The target was a restriction endonuclease type IV Mrr domain-containing protein.

Target sequence: MTGYEFEHFLKTLFGKMGYRVEHTKLSGDQGADLIISKLGEKIVVQAKRQSAKINNKAIQQAVAAVKHYGADRGMVVTNSQFTRSAVELANSNNIELLNRSELQKLIGKYF

Starting nanobody sequence: QVQLQESGGGLVQAGGSLRLSCAASGNINSRNTMGWYRQAPGKEREFVAAIIYKGNAEYADSVKGRFTISRDNAKNTVYLQMNSLKPEDTAVYYCASEFLPYWGQGTQVTVSS

Predicted starting complex, target first:
């Protein structure tokens, strides 16, 4: 599955969850791949498809994207795992994380 | 493991009131949108109410003016105050947290005529 295929899949998933979904201008532009919204809340989403664990750089990118797009929250979604430092940084910066296992379970809930 | 625990259901006469609670435990993001859904026998699960972290709420048309959703962000708890209950409100009520990958056990609400 390519990075574009992963983002398209996430767009479908978030749509099933009731979100309006927009792609950013370019994938990863300003630290966000998607912008999702519902009930007047805006969330910037960074999609990471890779074998290596996601480190704190991805979290830093998501934090910056929240400010850039004027969003309420940020999110990083991966088909891999997060390092401990990434989890700690996300918790302190109010960034939602979805790893491989959580994403698979969420898919099961909505598909 | 993250768990959602619904409580406060029961048997009540039409016109009565109940207050449902949903406590979240484990590593749940307290900023997630929280909501209530319900499922009557032989029917599909339907949306009842949702509340974002900031306090904005949305309701199904069938419960507007009778139900009030609220949240205590410090306790990671969401509430559903149900007034002027009708027999058609009889259902299992489920709490949901956004991005949590499962439905809870639910709490039974039975409204007798």
């Amino acid at each position: 599955m390519t990075g574009y295929e992963f983002e398209h899949f996430l767009k479908t998933l978030f749509g099933k969850m009731g979100y309006r979904v927009e792609h950013t201008k370019l994938s990863g532009d300003q630290g966000a791949d998607l912008i999702i919204s519902k009930l007047g809340e805006k969330i910037v989403v960074q999609a990471k498809r890779q074998s290596a664990k996601i480190n704190n750089k991805a979290i830093q990118q998501a934090v910056a994207a929240v400010k850039h797009y004027g969003a309420d929250r940020g999110m990083v979604v991966t088909n891999s795992q997060f390092t401990r430092s990434a989890v700690e940084l996300a918790n302190s910066n109010n960034i939602e994380l979805l790893n491989r296992s959580e994403l698979q379970k969420l898919i099961g809930k909505y598909f | 493991q993250v768990q959602l625990q619904e409580s406060g259901g029961g048997l009540v006469q039409a016109g009565g009131s109940l207050r449902l609670s949903c406590a979240a435990s484990g590593n749940i993001n307290s900023r997630n949108t929280m909501g209530w859904y319900r499922q009557a026998p032989g029917k599909e699960r339907e949306f009842v109410a949702a509340i974002i972290y900031k306090g904005n709420a949305e309701y199904a048309d069938s419960v507007k003016g009778r139900f009030t959703i609220s949240r205590d962000n410090a306790k990671n708890t969401v509430y559903l105050q149900m007034n002027s209950l009708k027999p058609e409100d009889t259902a299992v009520y489920y709490c949901a947290s956004e991005f949590l990958p499962y439905w809870g056990q639910g709490t039974q609400v039975t409204v007798s005529s």

All structures and binding effects described here were computed, not measured.

The Pro101Ile variant was built from the starting nanobody, and it was predicted to be the weaker binder. Pro101, in CDR3 (numbering is sequential along each chain), had rested against Lys105 in a target helix. With isoleucine, the binder could not be placed reliably on the target. Exchanging a rigid ring for a β-branched side chain may have disturbed the loop.

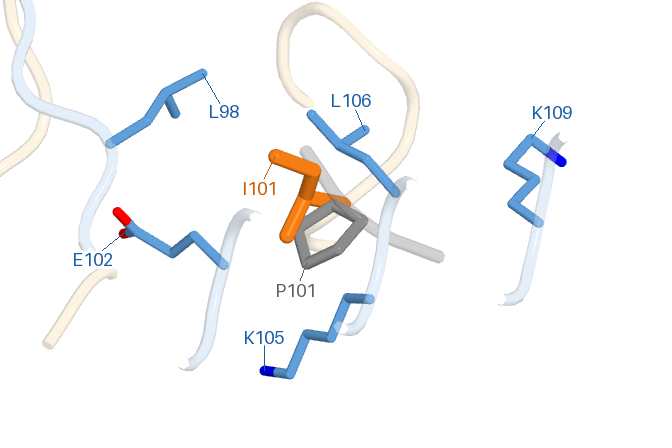
Pro101Ile near target Glu102, Lys105 and Lys109, with the old side chain in gray, the new one in orange and target residues in blue. These views use one predicted model apiece and draw its polar contacts as dashes; the description keeps to bonds found in a majority of the models.

A note on Glu58Ser: predicted binding stayed about level. Glutamate and serine both lay against target Leu39, so this CDR2 contact apparently needed no charge. A salt bridge from binder Glu98 to target Arg73 also disappeared. The starting design remained the current lead.

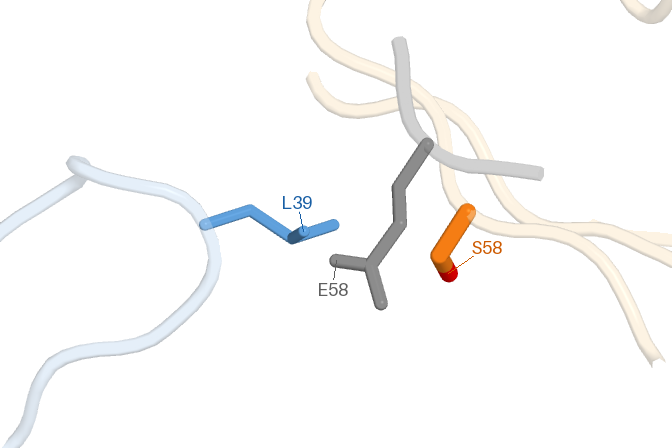
Glu58Ser beside target Leu39.

Here is what Ser97Arg and Phe99Tyr together did to the binder: they left modelled affinity about the same. Phe99 in CDR3 had sat in a largely hydrophobic patch formed by target Phe14, Met17, Tyr19, Ile43, Met75, Glu96 and Leu98. The binder now shifted, and Tyr99 kept only part of that patch while hydrogen bonding to target Glu41 and, through its backbone, to target Tyr19. Where Ser97 had grazed target Lys109, Arg97 formed a salt bridge with target Glu96. New polar contacts may have offset lost packing, but neither replacement was kept.

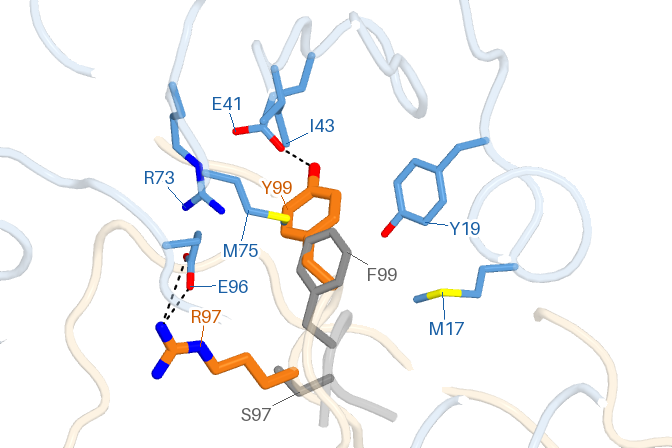
Ser97Arg and Phe99Tyr among target Tyr19, Glu41, Ile43, Met75 and Glu96.

Under Asn29Gln and Leu100Val, predicted affinity held steady. Asn29 in CDR1 had hydrogen bonded to target Glu96, whereas the longer glutamine only brushed that residue and its neighbors. Binder position 100 kept its hydrogen bond to target Lys109, which ran through the backbone and so was equally available to valine. The current lead was unchanged.

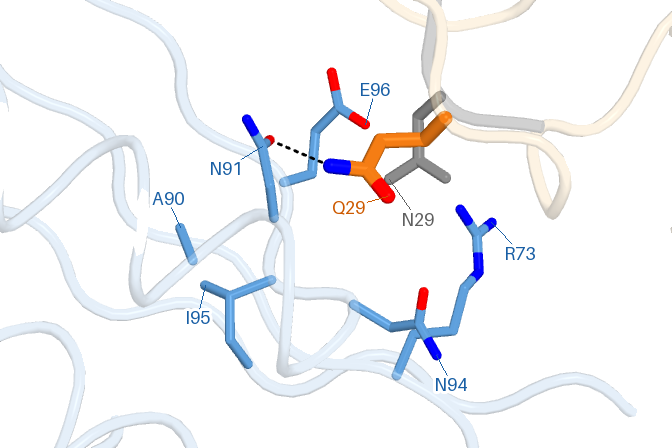
Asn29Gln near target Asn91, Asn94, Ile95 and Glu96.

The variant combining Asn29Asp and Pro101Ile was built from the current lead and was computed to bind more weakly. No dependable model of the complex emerged. Aspartate could have been repelled by target Glu96, the former partner of Asn29, but Pro101Ile had already been unfavorable alone, so the aspartate's share was unknown.

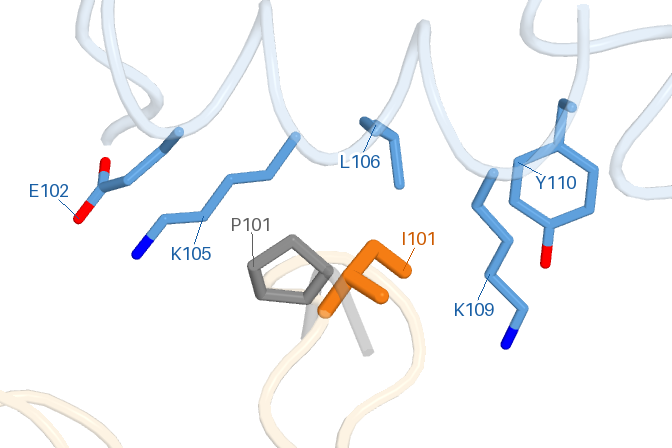
Pro101Ile with target Lys105, Leu106, Lys109 and Tyr110.

A note on Phe99Tyr alone: predicted binding went down, and the binder's position became uncertain. The added hydroxyl probably suited the hydrophobic patch around target Phe14, Ile43 and Met75 poorly, since burying a polar group is costly without a partner. The earlier neutral pair therefore suggested that Arg97 had compensated for the tyrosine. Phe99 stayed.

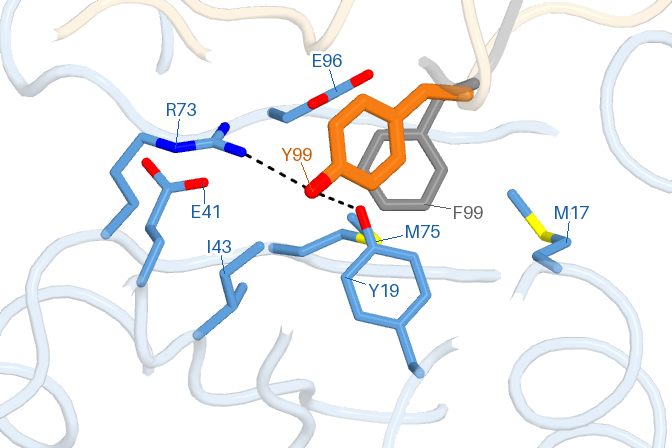
Phe99Tyr among target Met17, Tyr19, Glu41, Ile43 and Met75.

Glu98Lys and Pro101Asp, made together, lowered the binder's expected affinity. Glu98 had formed salt bridges with target Lys38 and Arg73 and a hydrogen bond to target Tyr19, though it also lay near the target's acidic Glu41. The variant gave no trustworthy pose. A lysine facing basic residues was a plausible cause, but so was losing the proline against target Lys105, and the two could not be separated.

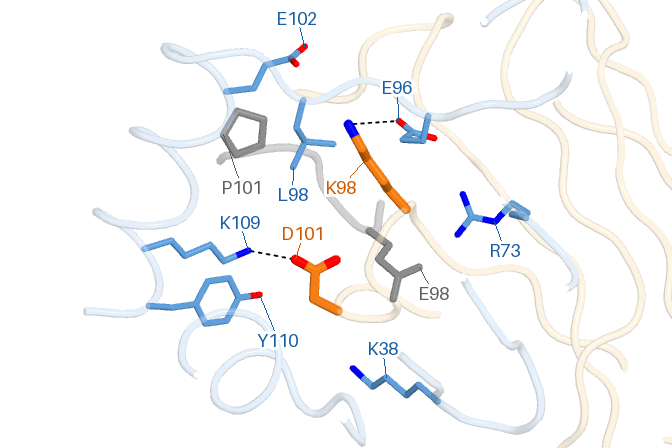
Glu98Lys and Pro101Asp with target Lys38, Arg73, Glu96, Glu102 and Lys109.

Under Glu58Leu and Ser97Tyr, modelled affinity went down. Glu58 had leaned on target Leu39, and Ser97 had scarcely reached target Lys109. The new complex could not be modelled with confidence, so the contacts did not reveal which replacement was responsible.

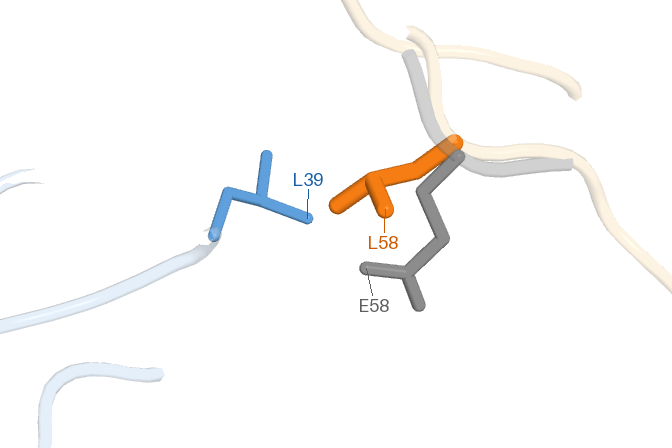
Glu58Leu beside target Leu39, with the variant laid onto the earlier design's pose.

The Asn29Thr variant, made from the current lead, was predicted to be the weaker binder and had no well-defined placement. Threonine branches close to the backbone and lacks the amide that had reached target Glu96. Since the Gln29 variant had given up that hydrogen bond without evident cost, an effect on loop shape seemed the likelier explanation. Asn29 was retained.

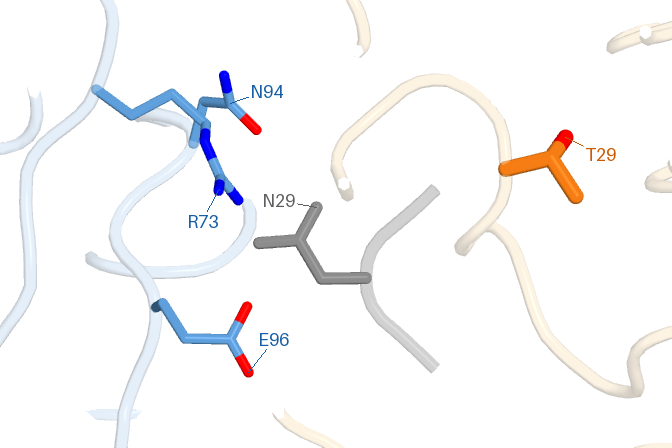
Asn29Thr near target Arg73, Asn94 and Glu96, with the variant superimposed on the earlier design's pose.

A note on Ala50Tyr: computed binding stayed about where it was. Alanine at this CDR2 position had hardly met target Leu39, while tyrosine lay against target Lys38 and hydrogen bonded to the backbone of target Met17. The added contacts brought no clear benefit, and the replacement was not carried forward.

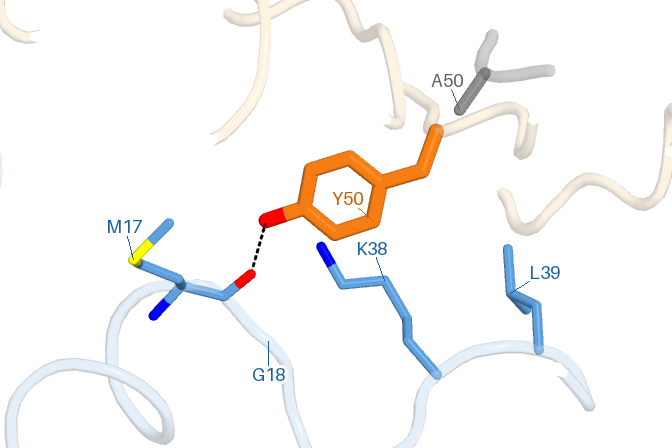
Ala50Tyr with target Met17, Gly18, Lys38 and Leu39.

Here is what Asn32Ser did to the binder: it raised predicted affinity. Asn32 in CDR1 had hydrogen bonded to target Arg73, and the shorter serine bonded to target Glu96 instead, taking over from binder Asn29. Binder Thr33 now engaged Arg73, while binder Ile52 and Glu98 gained packing against target Glu41 and Met17, respectively. In exchange, Glu98 lost its salt bridge to Arg73, and binder Phe99 lost touch with target Leu98. The smaller side chain may have let the loops settle better over the target's strands. This variant became the current lead.

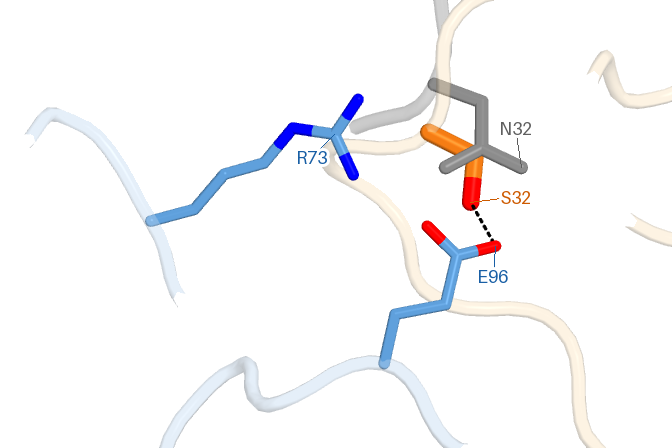
Asn32Ser with target Arg73 and Glu96.

Under Pro101Leu, expected affinity fell. In the current lead, Pro101 touched target Glu102 and Lys105, and leucine extended that contact to target Leu106. However, the hydrogen bonds made by binder Ser32 and Thr33 were lost. Binder Glu98 regained its salt bridge to target Arg73 but came close to the target's like-charged Glu41 and Glu96. These wider changes probably outweighed the local gain, and the variant was set aside.

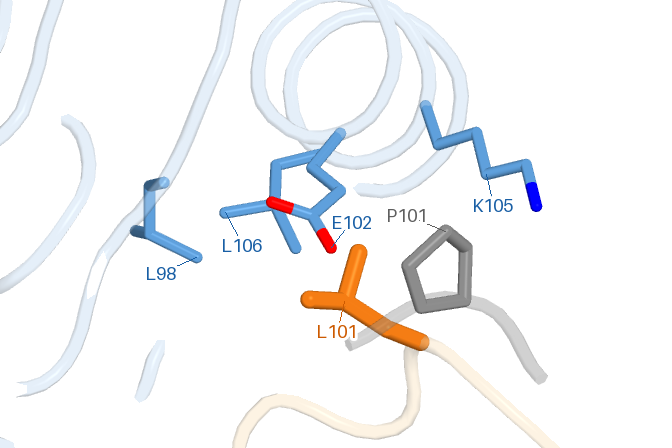
Pro101Leu near target Leu98, Glu102, Lys105 and Leu106.

The variant pairing Leu100Thr with Pro101Leu was built from the current lead, and it was predicted to be the stronger binder. Thr100 lay against target Glu102, as Leu100 had, and added a backbone hydrogen bond to target Lys105. Leu101 gave up the proline's contact with Glu102 and ran along target Lys105, Leu106 and Lys109, where the lysines' hydrocarbon stems offer nonpolar surface. Binder Phe99 also reached target Ile36.

Only Thr100 distinguished this variant from the previous one, so it may have let CDR3 accommodate Leu101 without disturbing the rest of the interface. Threonine was not tested alone. Both replacements joined Ser32 in the current lead.

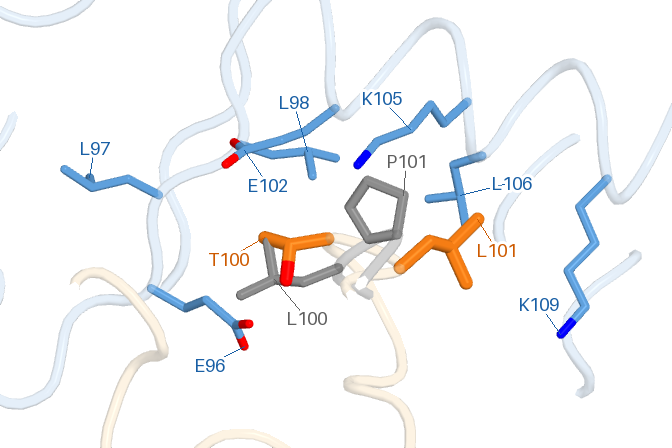
Leu100Thr and Pro101Leu along target Glu102, Lys105, Leu106 and Lys109.

A note on Lys54Asp with Asn56Ser: predicted binding dropped sharply. In CDR2, Lys54 had formed a salt bridge with target Asp72 and a hydrogen bond to the backbone of target Gly40, while Asn56 had bonded to the backbone of target Leu39. The variant could not be positioned reliably. Aspartate would be expected to repel Asp72, and serine might have been too short to keep the asparagine's bond, but neither effect was isolated.

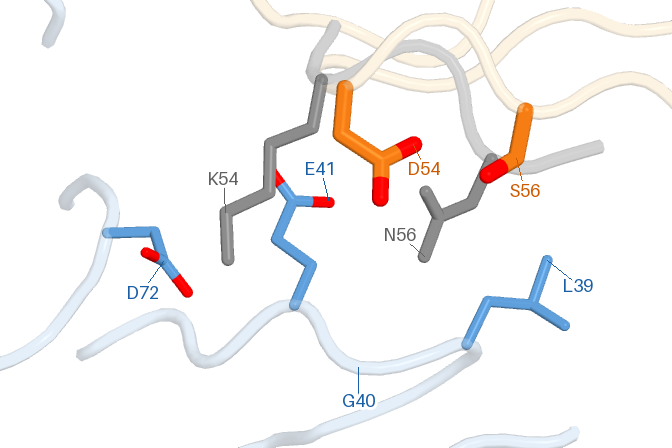
Lys54Asp and Asn56Ser near target Leu39, Gly40, Glu41 and Asp72.

Here is what Arg31Asp did to the binder: it greatly lowered modelled affinity. Like arginine, aspartate at this CDR1 position rested on target Asn94, and it added a backbone hydrogen bond to target Arg73. Elsewhere, packing was lost between binder Asn29 and target Glu96, and between binder Tyr102 and target Glu102. These modest changes did not fully explain so large a drop, though a negative charge on the loop serving Glu96 may have contributed.

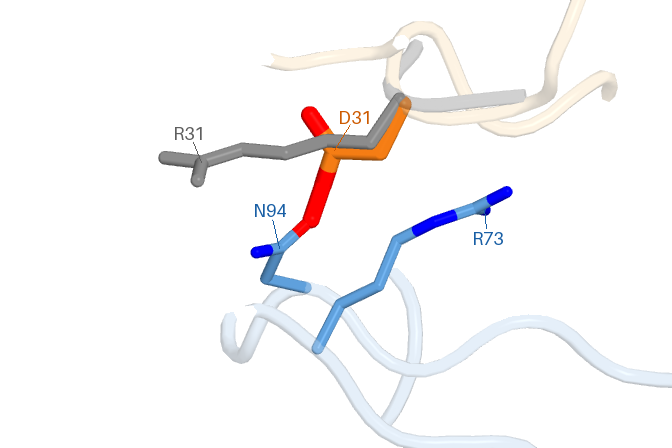
Arg31Asp beside target Arg73 and Asn94.

Under Arg31Ser, predicted affinity held steady. Serine made the same contacts with target Asn94 and Arg73 as aspartate had, without the losses elsewhere, and binder Leu101 gained a backbone hydrogen bond to target Lys105. This suggested that the preceding drop came from introducing aspartate more than from removing arginine. The current lead kept Arg31.

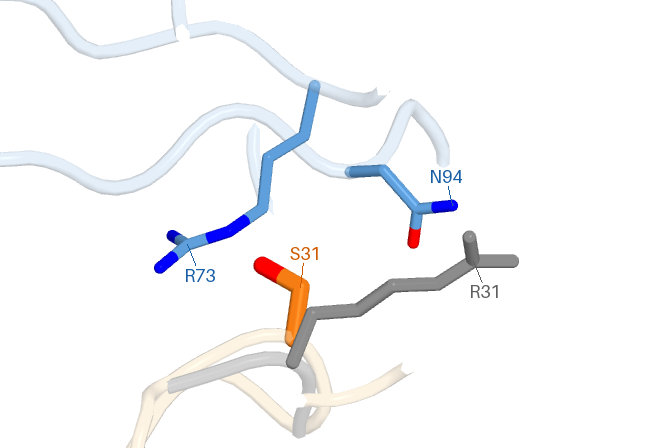
Arg31Ser beside target Arg73 and Asn94.

The variant carrying Ile52Leu and Tyr102Arg was built from the current lead and was computed to be a far weaker binder. Ile52 had touched target Leu39 and Glu41, but leucine kept only Leu39. Binder Tyr102 had both packed against and hydrogen bonded to target Glu102, and arginine replaced those contacts with a salt bridge. Binder Thr100 lost its bond to target Lys105, binder Asn29 left target Glu96, and binder Phe99 traded target Ile36 for Leu98. The new charge pair apparently could not repay these changes, which either replacement might have caused.

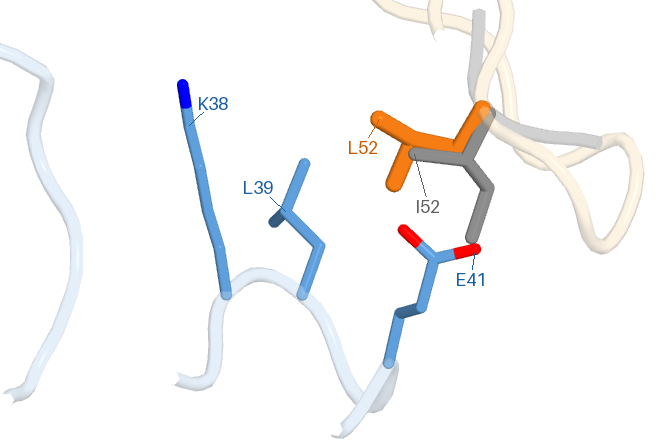
Ile52Leu near target Lys38, Leu39 and Glu41.

A note on Glu58Tyr: predicted binding fell steeply. Tyrosine lay against target Leu39 as glutamate had, and the only contact lost was the backbone hydrogen bond from binder Thr100 to target Lys105. Serine had been tolerated here in the starting design, so the bulky ring may have nudged the binder out of position, but the contacts did not account for the size of the loss.

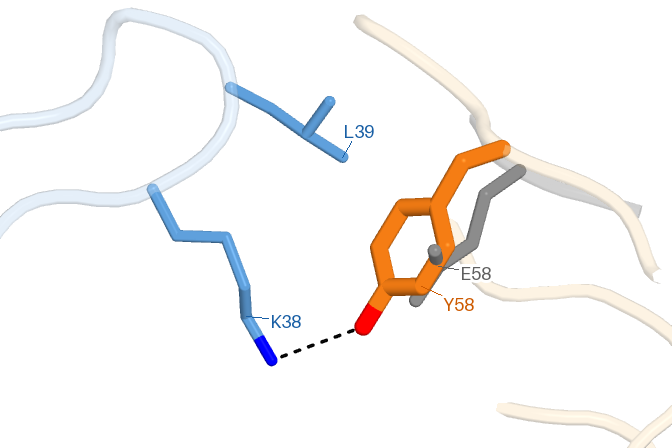
Glu58Tyr beside target Lys38 and Leu39.

The best design overall carried Asn32Ser, Leu100Thr and Pro101Leu. It was predicted to bind far better than the starting nanobody, with moderate confidence in the modelled interface.

Final nanobody sequence: QVQLQESGGGLVQAGGSLRLSCAASGNINSRSTMGWYRQAPGKEREFVAAIIYKGNAEYADSVKGRFTISRDNAKNTVYLQMNSLKPEDTAVYYCASEFTLYWGQGTQVTVSS

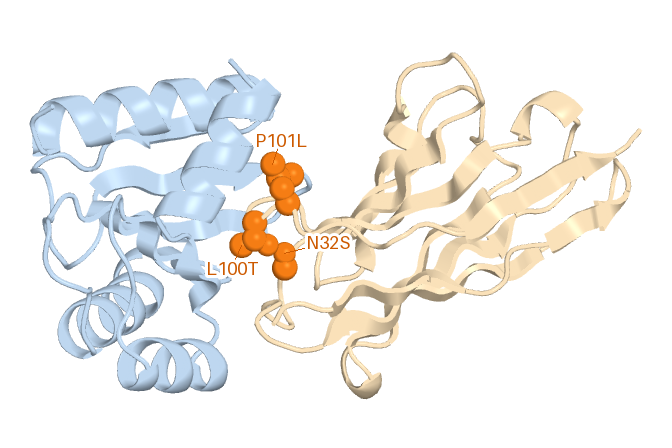
The whole final complex, with the target in pale blue, the binder in pale orange and the side chains that differ from the start as orange spheres.

The predictions favored a binder anchored through CDR3. Phe99 occupied the target's hydrophobic patch of Phe14, Met17, Tyr19, Ile36, Ile43 and Met75, and the acidic Glu98 beside it engaged target Lys38 and Tyr19. Along the target helix from Glu102 to Lys109, the preferred combination was a small, polar Thr100 with a nonpolar Leu101, followed by the hydrogen-bonding ring of Tyr102. In CDR1, a short hydroxyl side chain at position 32 suited target Glu96. In CDR2, the best design kept the nonpolar Ile52 and the amide of Asn56 against the target's Leu39 loop, with the positive Lys54 opposite target Asp72. Serine was tolerated at binder positions 31 and 58.

As single replacements in the binder, the predictions disfavored aspartate at 31 and tyrosine at 58 most strongly, and also threonine at 29, tyrosine at 99, isoleucine at 101, and leucine at 101 without Thr100. They likewise argued against charge reversals at 54 and 98, Ile52Leu with Tyr102Arg, and Glu58Leu with Ser97Tyr, although those cautions rested only on paired replacements.